# Substitutions in a minibinder against an archaeal putative adenylate kinase

The target is a putative adenylate kinase from Archaea.

Target sequence: MKVAITGTPGTGKSSVCEILKERYNIIHLNQLIDEKKLYTGIDSKRNALNVDIDALVDYVKHVPIKGTTIFEGHLAHHLPVDTVIVLRASPSKLRKRLASKGFGALKIQENVEAEALDVILVEAVEMNDRVHEIDTSERSIEEVAKCVIEIIEGTDKYKPGSLDWSEEVFR

Starting binder sequence: MSTKEKVEKFLEGKFSDPEERFIMSVLSYLEKKGFFKSSLYDSEEFYKKLIRELKKDKEEAIRKLKELLREVLRR

In silico complex, binder last:
């Protein structure tokens, strides 16, 4: 079974996967992209790689998978997976988390705006029929990991579309 | 050029990346879900109205589009 854990930077994807690695195989997309050189260049303004999404998808299609494997990254919903899990965080929580990680103000505002606009959620539902949404705003990392396990085991209680933070952005 | 293509060209460089990504993805999602096959909506007329609303009041047009997205997601 192939699972994507995606979400705006700062929603806790890597931290949740640190707990889940005891139970599932974890592939961190940033590491994979760097190691397999799945990029076309570097965005100096954002200090980030210009990811070659087509090459990444092709790599994942042909990689042999044993058991349940989780692909983790803010691009994971672009992958040909069986289930997509979108981690969400309120704009106020996201600002605090990104600031504590040393993100610059421009990058923080861009990510907060993207989260409030549901960008990754709508990209995910456009690309896959099996999408789940977990609000991390008031959950511990351990509680979020439990939600992921429930989804992998077949729960349908994390359906997308229940979160709306428009008021925190369009004031 | 189709009205959808006109919307895409209108968006290029006129809004921030998150706004453009949101609008383009919602339009693709609505099309995938068969929204424009309804007798209530003509895709060309919908795209024309969207351009007019975005030019008039960007934030309100985006807010209306978010509300439509949530309504379709609940179906």
């Amino acid at each position: 079974m192939k699972v994507a854990i995606t979400g705006t930077p700062g929603t806790g994807k890597s931290s949740v996967c640190e707990i889940l690695k005891e139970r599932y195989n974890i592939i961190h997309l940033n590491q994979l992209i760097d190691e397999k050189k799945l990029y076309t260049g570097i965005d100096s303004k954002r200090n980030a790689l210009n990811v070659d999404i087509d090459a990444l998808v092709d790599y994942v299609k042909h990689v042999p998978i044993k058991g349940t494997t989780i692909f983790e990254g803010h691009l994971a919903h672009h992958l040909p997976v069986d289930t997509v899990i979108v981690l969400r965080a309120s704009p106020s929580k996201l600002r605090k988390r990104l600031a504590s990680k040393g993100f610059g103000a421009l990058k923080i505002q861009e990510n907060v705006e993207a989260e409030a606009l549901d960008v990754i959620l709508v990209e995910a539902v456009e690309m896959n029929d099996r999408v789940h949404e977990i609000d991390t705003s008031e959950r511990s990392i351990e509680e979020v990991a439990k939600c992921v396990i429930e989804i992998i085991e077949g729960t349908d209680k994390y359906k997308p579309g229940s979160l709306d933070w428009s008021e925190e952005v369009f004031r | 050029m189709s009205t959808k293509e006109k919307v895409e060209k209108f968006l290029e460089g006129k809004f921030s990346d998150p706004e453009e990504r949101f609008i383009m993805s919602v339009l693709s999602y609505l099309e995938k879900k068969g929204f424009f096959k309804s007798s209530l909506y003509d895709s060309e007329e919908f795209y024309k109205k969207l351009i007019r609303e975005l030019k008039k009041d960007k934030e309100e047009a985006i807010r209306k589009l978010k509300e439509l997205l949530r309504e379709v997601l609940r179906r």

All structures and outcomes described here are computed predictions, and none has been measured in an experiment.

## Asp17Gln and Ser25Leu

Predicted binding is reduced when Asp17Gln and Ser25Leu are made together in the binder's helix 2. Asp17 lies near the target's Glu110, a like charge, whereas Gln17 makes no lasting contact. Leu25 rests against the target's Val122 and Glu123, as serine does. Binder Pro18 loses touch with target Glu110, and binder Ser28 trades packing for a hydrogen bond with target Glu126. The bulkier leucine may shift the helix, but neither substitution is tested alone. The starting sequence remains the working design.

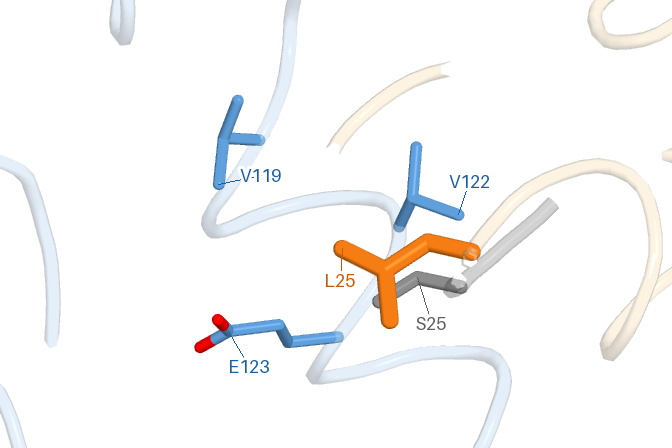
Ser25Leu beside target Val119, Val122 and Glu123, with the old side chain in gray, the new one in orange and target residues in blue. Here and below, any dashes link polar atoms that lie close in one sampled model; the text follows the consensus of the predictions, so the two can differ.

## Arg63Glu

Arg63Glu, in helix 4, leaves predicted binding essentially unchanged. Arginine lies against the target's Phe170, while glutamate hydrogen-bonds to the target's Ser166 and approaches the like-charged Asp164. Binder Lys66 also loses its salt bridge to target Asp118. The gains and losses may offset each other, and the substitution is not kept.

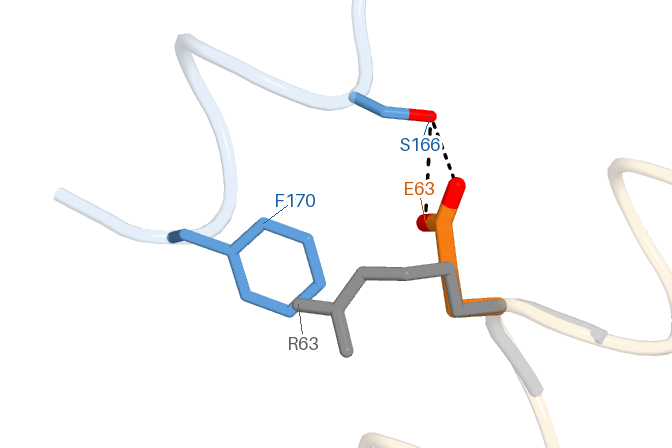
Arg63Glu with target Ser166 and Phe170.

## Phe22Val and Lys32Val

The mutant carrying Phe22Val and Lys32Val, both in helix 2, has lower predicted affinity and is discarded. Val22 retains phenylalanine's contact with target Leu117 and adds Val122. Lys32 forms a salt bridge with target Asp129 and a hydrogen bond to the backbone of Glu126, neither of which a valine side chain can supply. Binder Lys33 takes over the salt bridge, but helix 4 loses packing at Ile62, Lys66 and Leu73. Either substitution could be responsible.

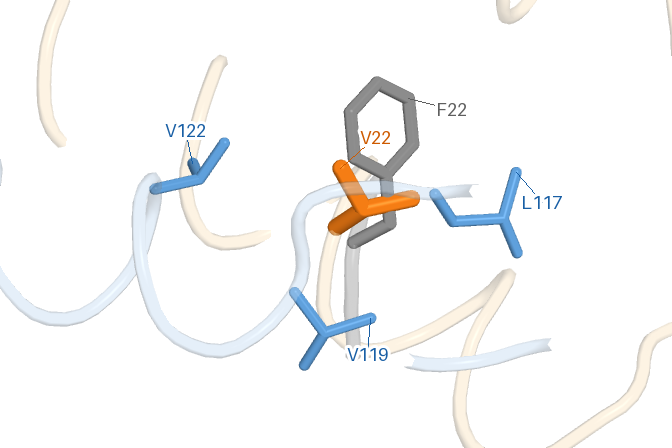
Phe22Val with target Leu117, Val119 and Val122.

## Glu19Ser and Arg63Trp

With Glu19Ser and Arg63Trp, predicted affinity stays about the same. In helix 2, Ser19 replaces a like-charge approach to target Glu113 with a hydrogen bond. Trp63 only grazes target Ser166, and binder positions 59, 62 and 63 all lose their packing against target Phe170. Binder Arg70 gains polar contacts with target Asp118 and the Leu163 backbone. Either these changes balance or each matters little, and the working design stays as it is.

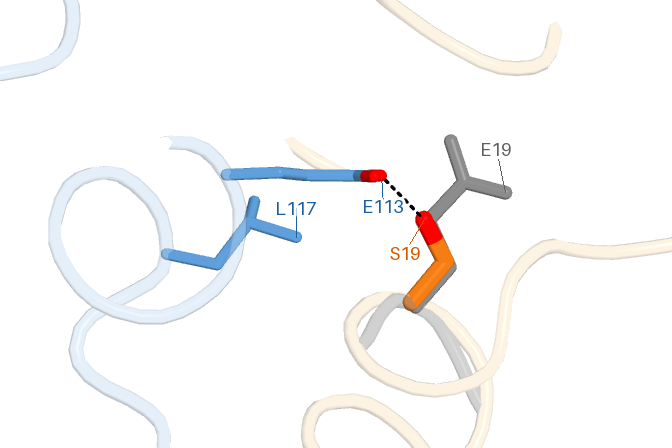
Glu19Ser with target Glu113 and Leu117.

## Arg21Asp and Arg63Leu

Combining Arg21Asp with Arg63Leu reduces predicted binding. Arg21, in helix 2, lies against target Val119 and forms a salt bridge with Glu123. Aspartate loses both interactions and places a negative charge near that glutamate. Leu63 preserves the contact with target Phe170, so the charge reversal at position 21 is the likelier cause. Neither substitution is retained.

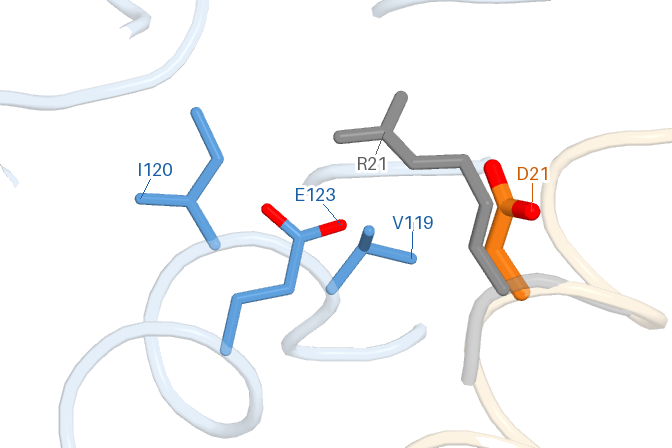
Arg21Asp with target Val119, Ile120 and Glu123.

## Lys32Tyr and Glu59Lys

Predicted affinity is lower for the Lys32Tyr and Glu59Lys mutant, which is set aside. Tyr32 hydrogen-bonds to target Asp129, but lacks lysine's salt bridge and its bond to the Glu126 backbone. In helix 4, Lys59 only brushes target Phe170, where glutamate makes firmer contact, and binder Ile62 loses that contact too. A neutral hydrogen bond may be a poor replacement for the charge pair, although both sites could contribute.

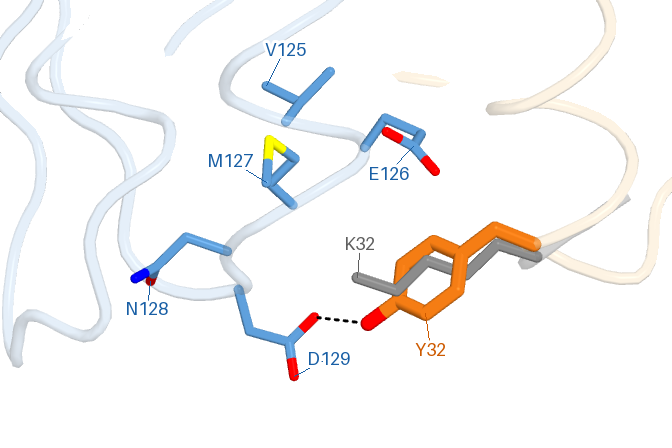
Lys32Tyr with target Glu126, Asp129 and their neighbors.

## Arg21His and Ser28Thr

Arg21His together with Ser28Thr sharply reduces predicted binding. The shorter, mostly neutral histidine hardly reaches target Val119 and Glu123, and the salt bridge disappears. Thr28 sits against target Glu126 just as serine does, which points toward position 21 without isolating it. Binder Ile62, Lys66 and Leu73 also lose packing, and the pair is dropped.

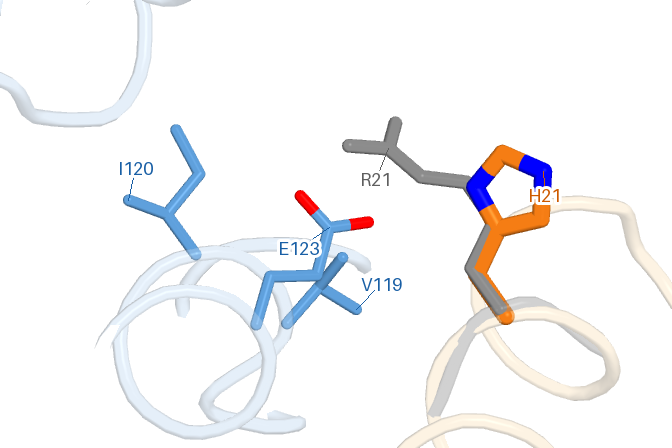
Arg21His with target Val119, Ile120 and Glu123.

## Phe22Val and Lys32His

Pairing Phe22Val with Lys32His gives lower predicted affinity. Here Val22 touches target Val122 instead of Leu117, while His32 skims Glu126 and makes none of lysine's polar bonds. Binder Lys33 again pairs with target Asp129, and binder Arg70 bonds to target Asp118 and Leu163, but binder Lys66 and Leu73 lose packing. The new contacts apparently do not compensate, and the working design is retained.

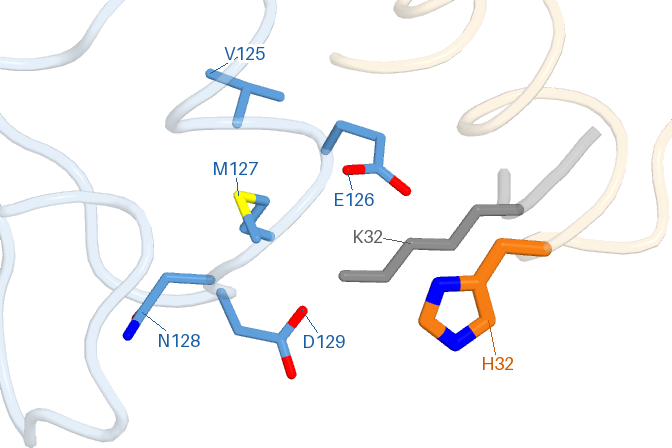
Lys32His with target Glu126, Asp129 and their neighbors.

## Pro18Phe and Lys32Tyr

Predicted binding is greatly reduced by Pro18Phe with Lys32Tyr, and neither is carried forward. Pro18, early in helix 2, fits against target Glu110, Glu113 and Ala114. Phenylalanine gives up Glu113 and reaches Val119, while Tyr32 again offers only a hydrogen bond to target Asp129. The loss exceeds that of the earlier Lys32Tyr mutant, suggesting that the compact proline suits this site better than a large aromatic ring.

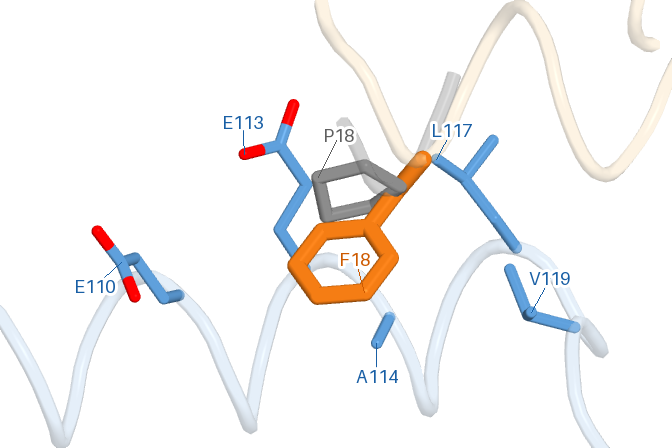
Pro18Phe with target Glu110, Glu113, Ala114, Leu117 and Val119.

## Leu73Lys

Leu73Lys alone makes predicted affinity much lower. Leu73, in helix 4, nestles against target Val125 and Gly161. The mutant cannot be placed reliably on the target, so its contacts are unknown. A charged amine is probably costly to bury against this nonpolar patch, and leucine stays.

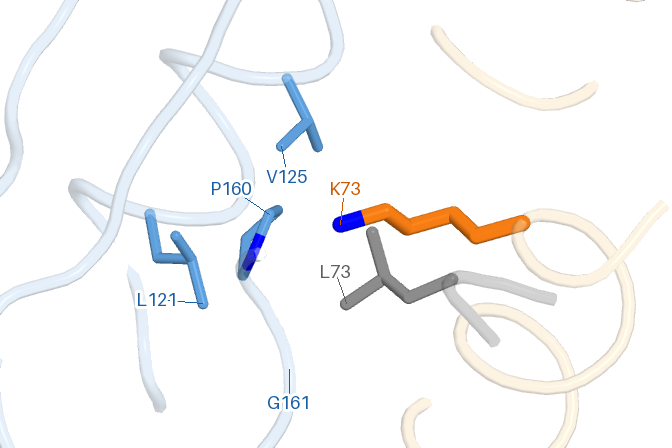
Leu73Lys with target Leu121, Val125, Pro160 and Gly161.

## Lys66Arg

Predicted binding is effectively unchanged by Lys66Arg in helix 4. Arginine keeps lysine's hydrogen bond to the target's Ala116 backbone, its salt bridge to Asp118 and its contact with Ser166. It adds a salt bridge to Asp164 and a hydrogen bond to Ser166, while binder Glu59 and Ile62 lose contact with target Phe170. Either basic residue seems to suit this acidic site, but the extra bonds bring no net gain and lysine is kept.

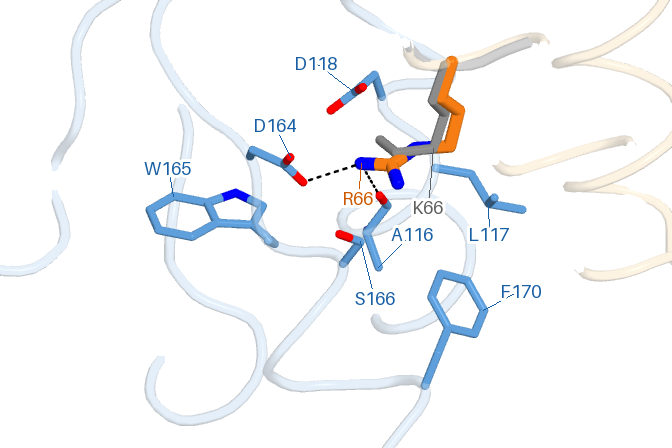
Lys66Arg with target Ala116, Asp118, Asp164, Ser166 and Phe170.

## Arg21Leu

The single substitution Arg21Leu sharply reduces predicted binding and is rejected. No dependable binding arrangement emerges for the mutant. Leucine could in principle cover target Val119, but it cannot replace arginine's salt bridge to Glu123. Together with the aspartate and histidine mutants, this suggests that the site needs both reach and positive charge.

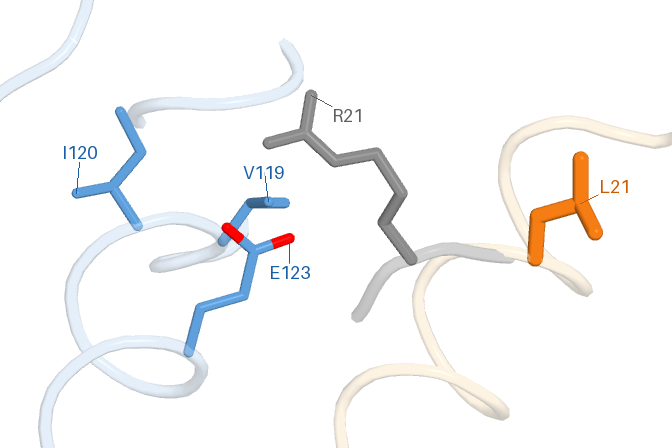
Arg21Leu laid onto the earlier design's pose, with target Val119, Ile120 and Glu123.

## Arg70Leu

Predicted binding is improved by Arg70Leu in helix 4, and this mutant becomes the working design. Arginine lies against target Asp164 and forms a salt bridge with it. Leucine gives up the bridge, stays in contact with Asp164 and adds Gly161. The gain comes even though binder Glu59 and Lys66 lose packing against target Phe170 and Ser166, respectively. Leucine may extend the nonpolar surface of the binder's Leu69 and Leu73, fitting this target loop better than a flexible, charged side chain.

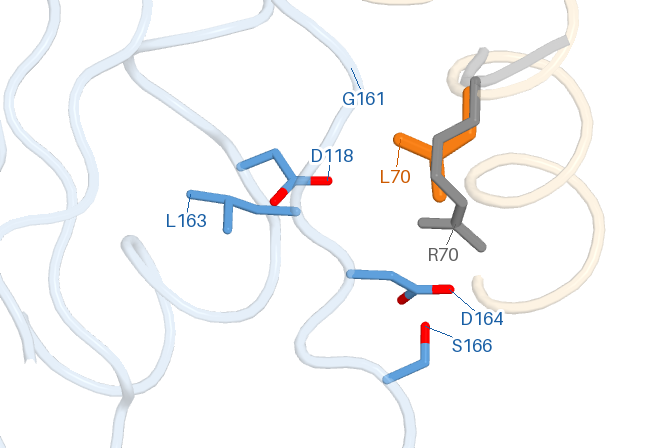
Arg70Leu with target Asp118, Gly161, Leu163, Asp164 and Ser166.

## Arg21Leu on the Leu70 background

Introduced into the new working design, Arg21Leu again gives much lower predicted affinity. Arginine still contacts target Val119 and pairs with Glu123 in this background, whereas the mutant's position on the target is uncertain. Leu70 evidently does not make up for the loss, so Arg21 is retained.

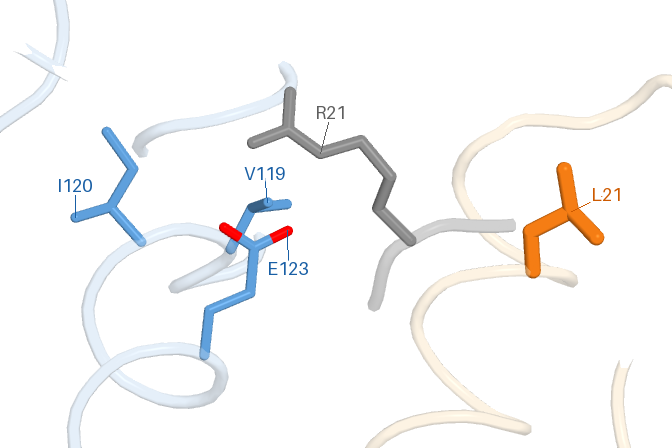
Arg21Leu laid onto the pose of the Leu70 design, with target Val119, Ile120 and Glu123.

## Asp17Glu and Arg63Ser

Predicted affinity is higher with Asp17Glu and Arg63Ser, and both join the working design. Glu17 remains near the like-charged target Glu110, as aspartate is. Arg63 has no persistent target contact in the Leu70 background, and neither does Ser63. These contacts do not explain the gain, which cannot be assigned to either substitution alone.

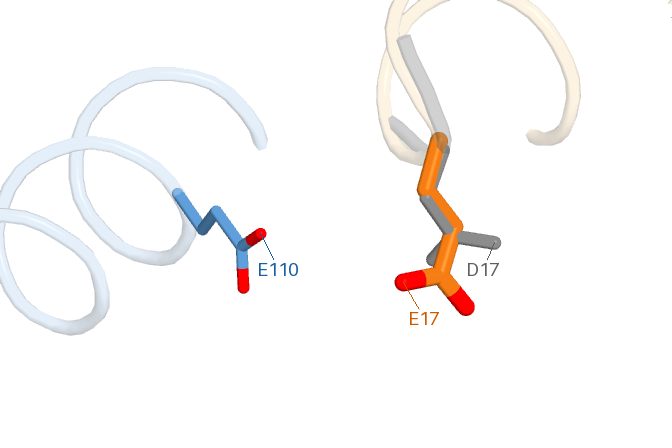
Asp17Glu with target Glu110.

## The final design

The best design carries Asp17Glu, Arg63Ser and Arg70Leu. Its predicted binding is improved over the starting design, and its interface is modelled with confidence.

Final binder sequence: MSTKEKVEKFLEGKFSEPEERFIMSVLSYLEKKGFFKSSLYDSEEFYKKLIRELKKDKEEAISKLKELLLEVLRR

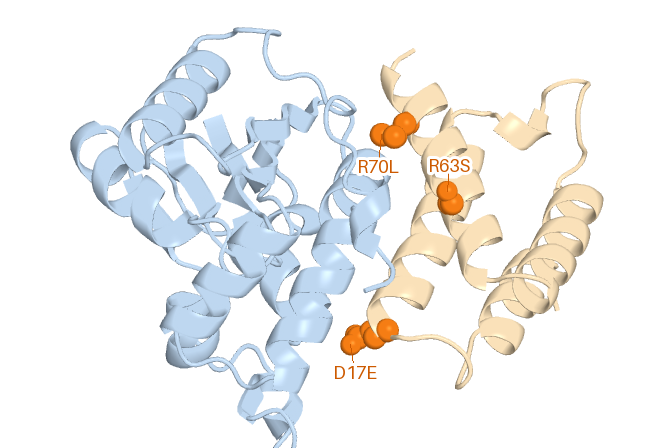
The final complex, with the target in pale blue, the binder in pale orange and the side chains that differ from the start as orange spheres.

## What the predictions favor against this target

The predictions favor a nonpolar center flanked by basic residues, presented by binder helices 2 and 4. Binder Phe22, Val26, Tyr29 and Leu69 cover target Leu117, Val122 and Val125, although only Phe22 is varied here. Leucines at binder positions 70 and 73 suit the target loop around Gly161, and at 70 leucine is preferred even over a salt bridge.

Around this center, the clearest preference is for binder Arg21, opposite target Glu123. Binder position 66 accepts lysine or arginine opposite target Asp118. Lys32 appears to suit target Asp129, and compact residues appear to suit binder positions 18 and 25, but that evidence comes only from double mutants. Binder position 63 tolerates varied side chains, and contact with target Phe170 seems dispensable, since the final design lacks it.

The changes to avoid are a shorter, neutral or acidic residue at binder position 21, lysine at 73 and, less certainly, added bulk at 18 or 25, valine at 22, or loss of the charge at 32.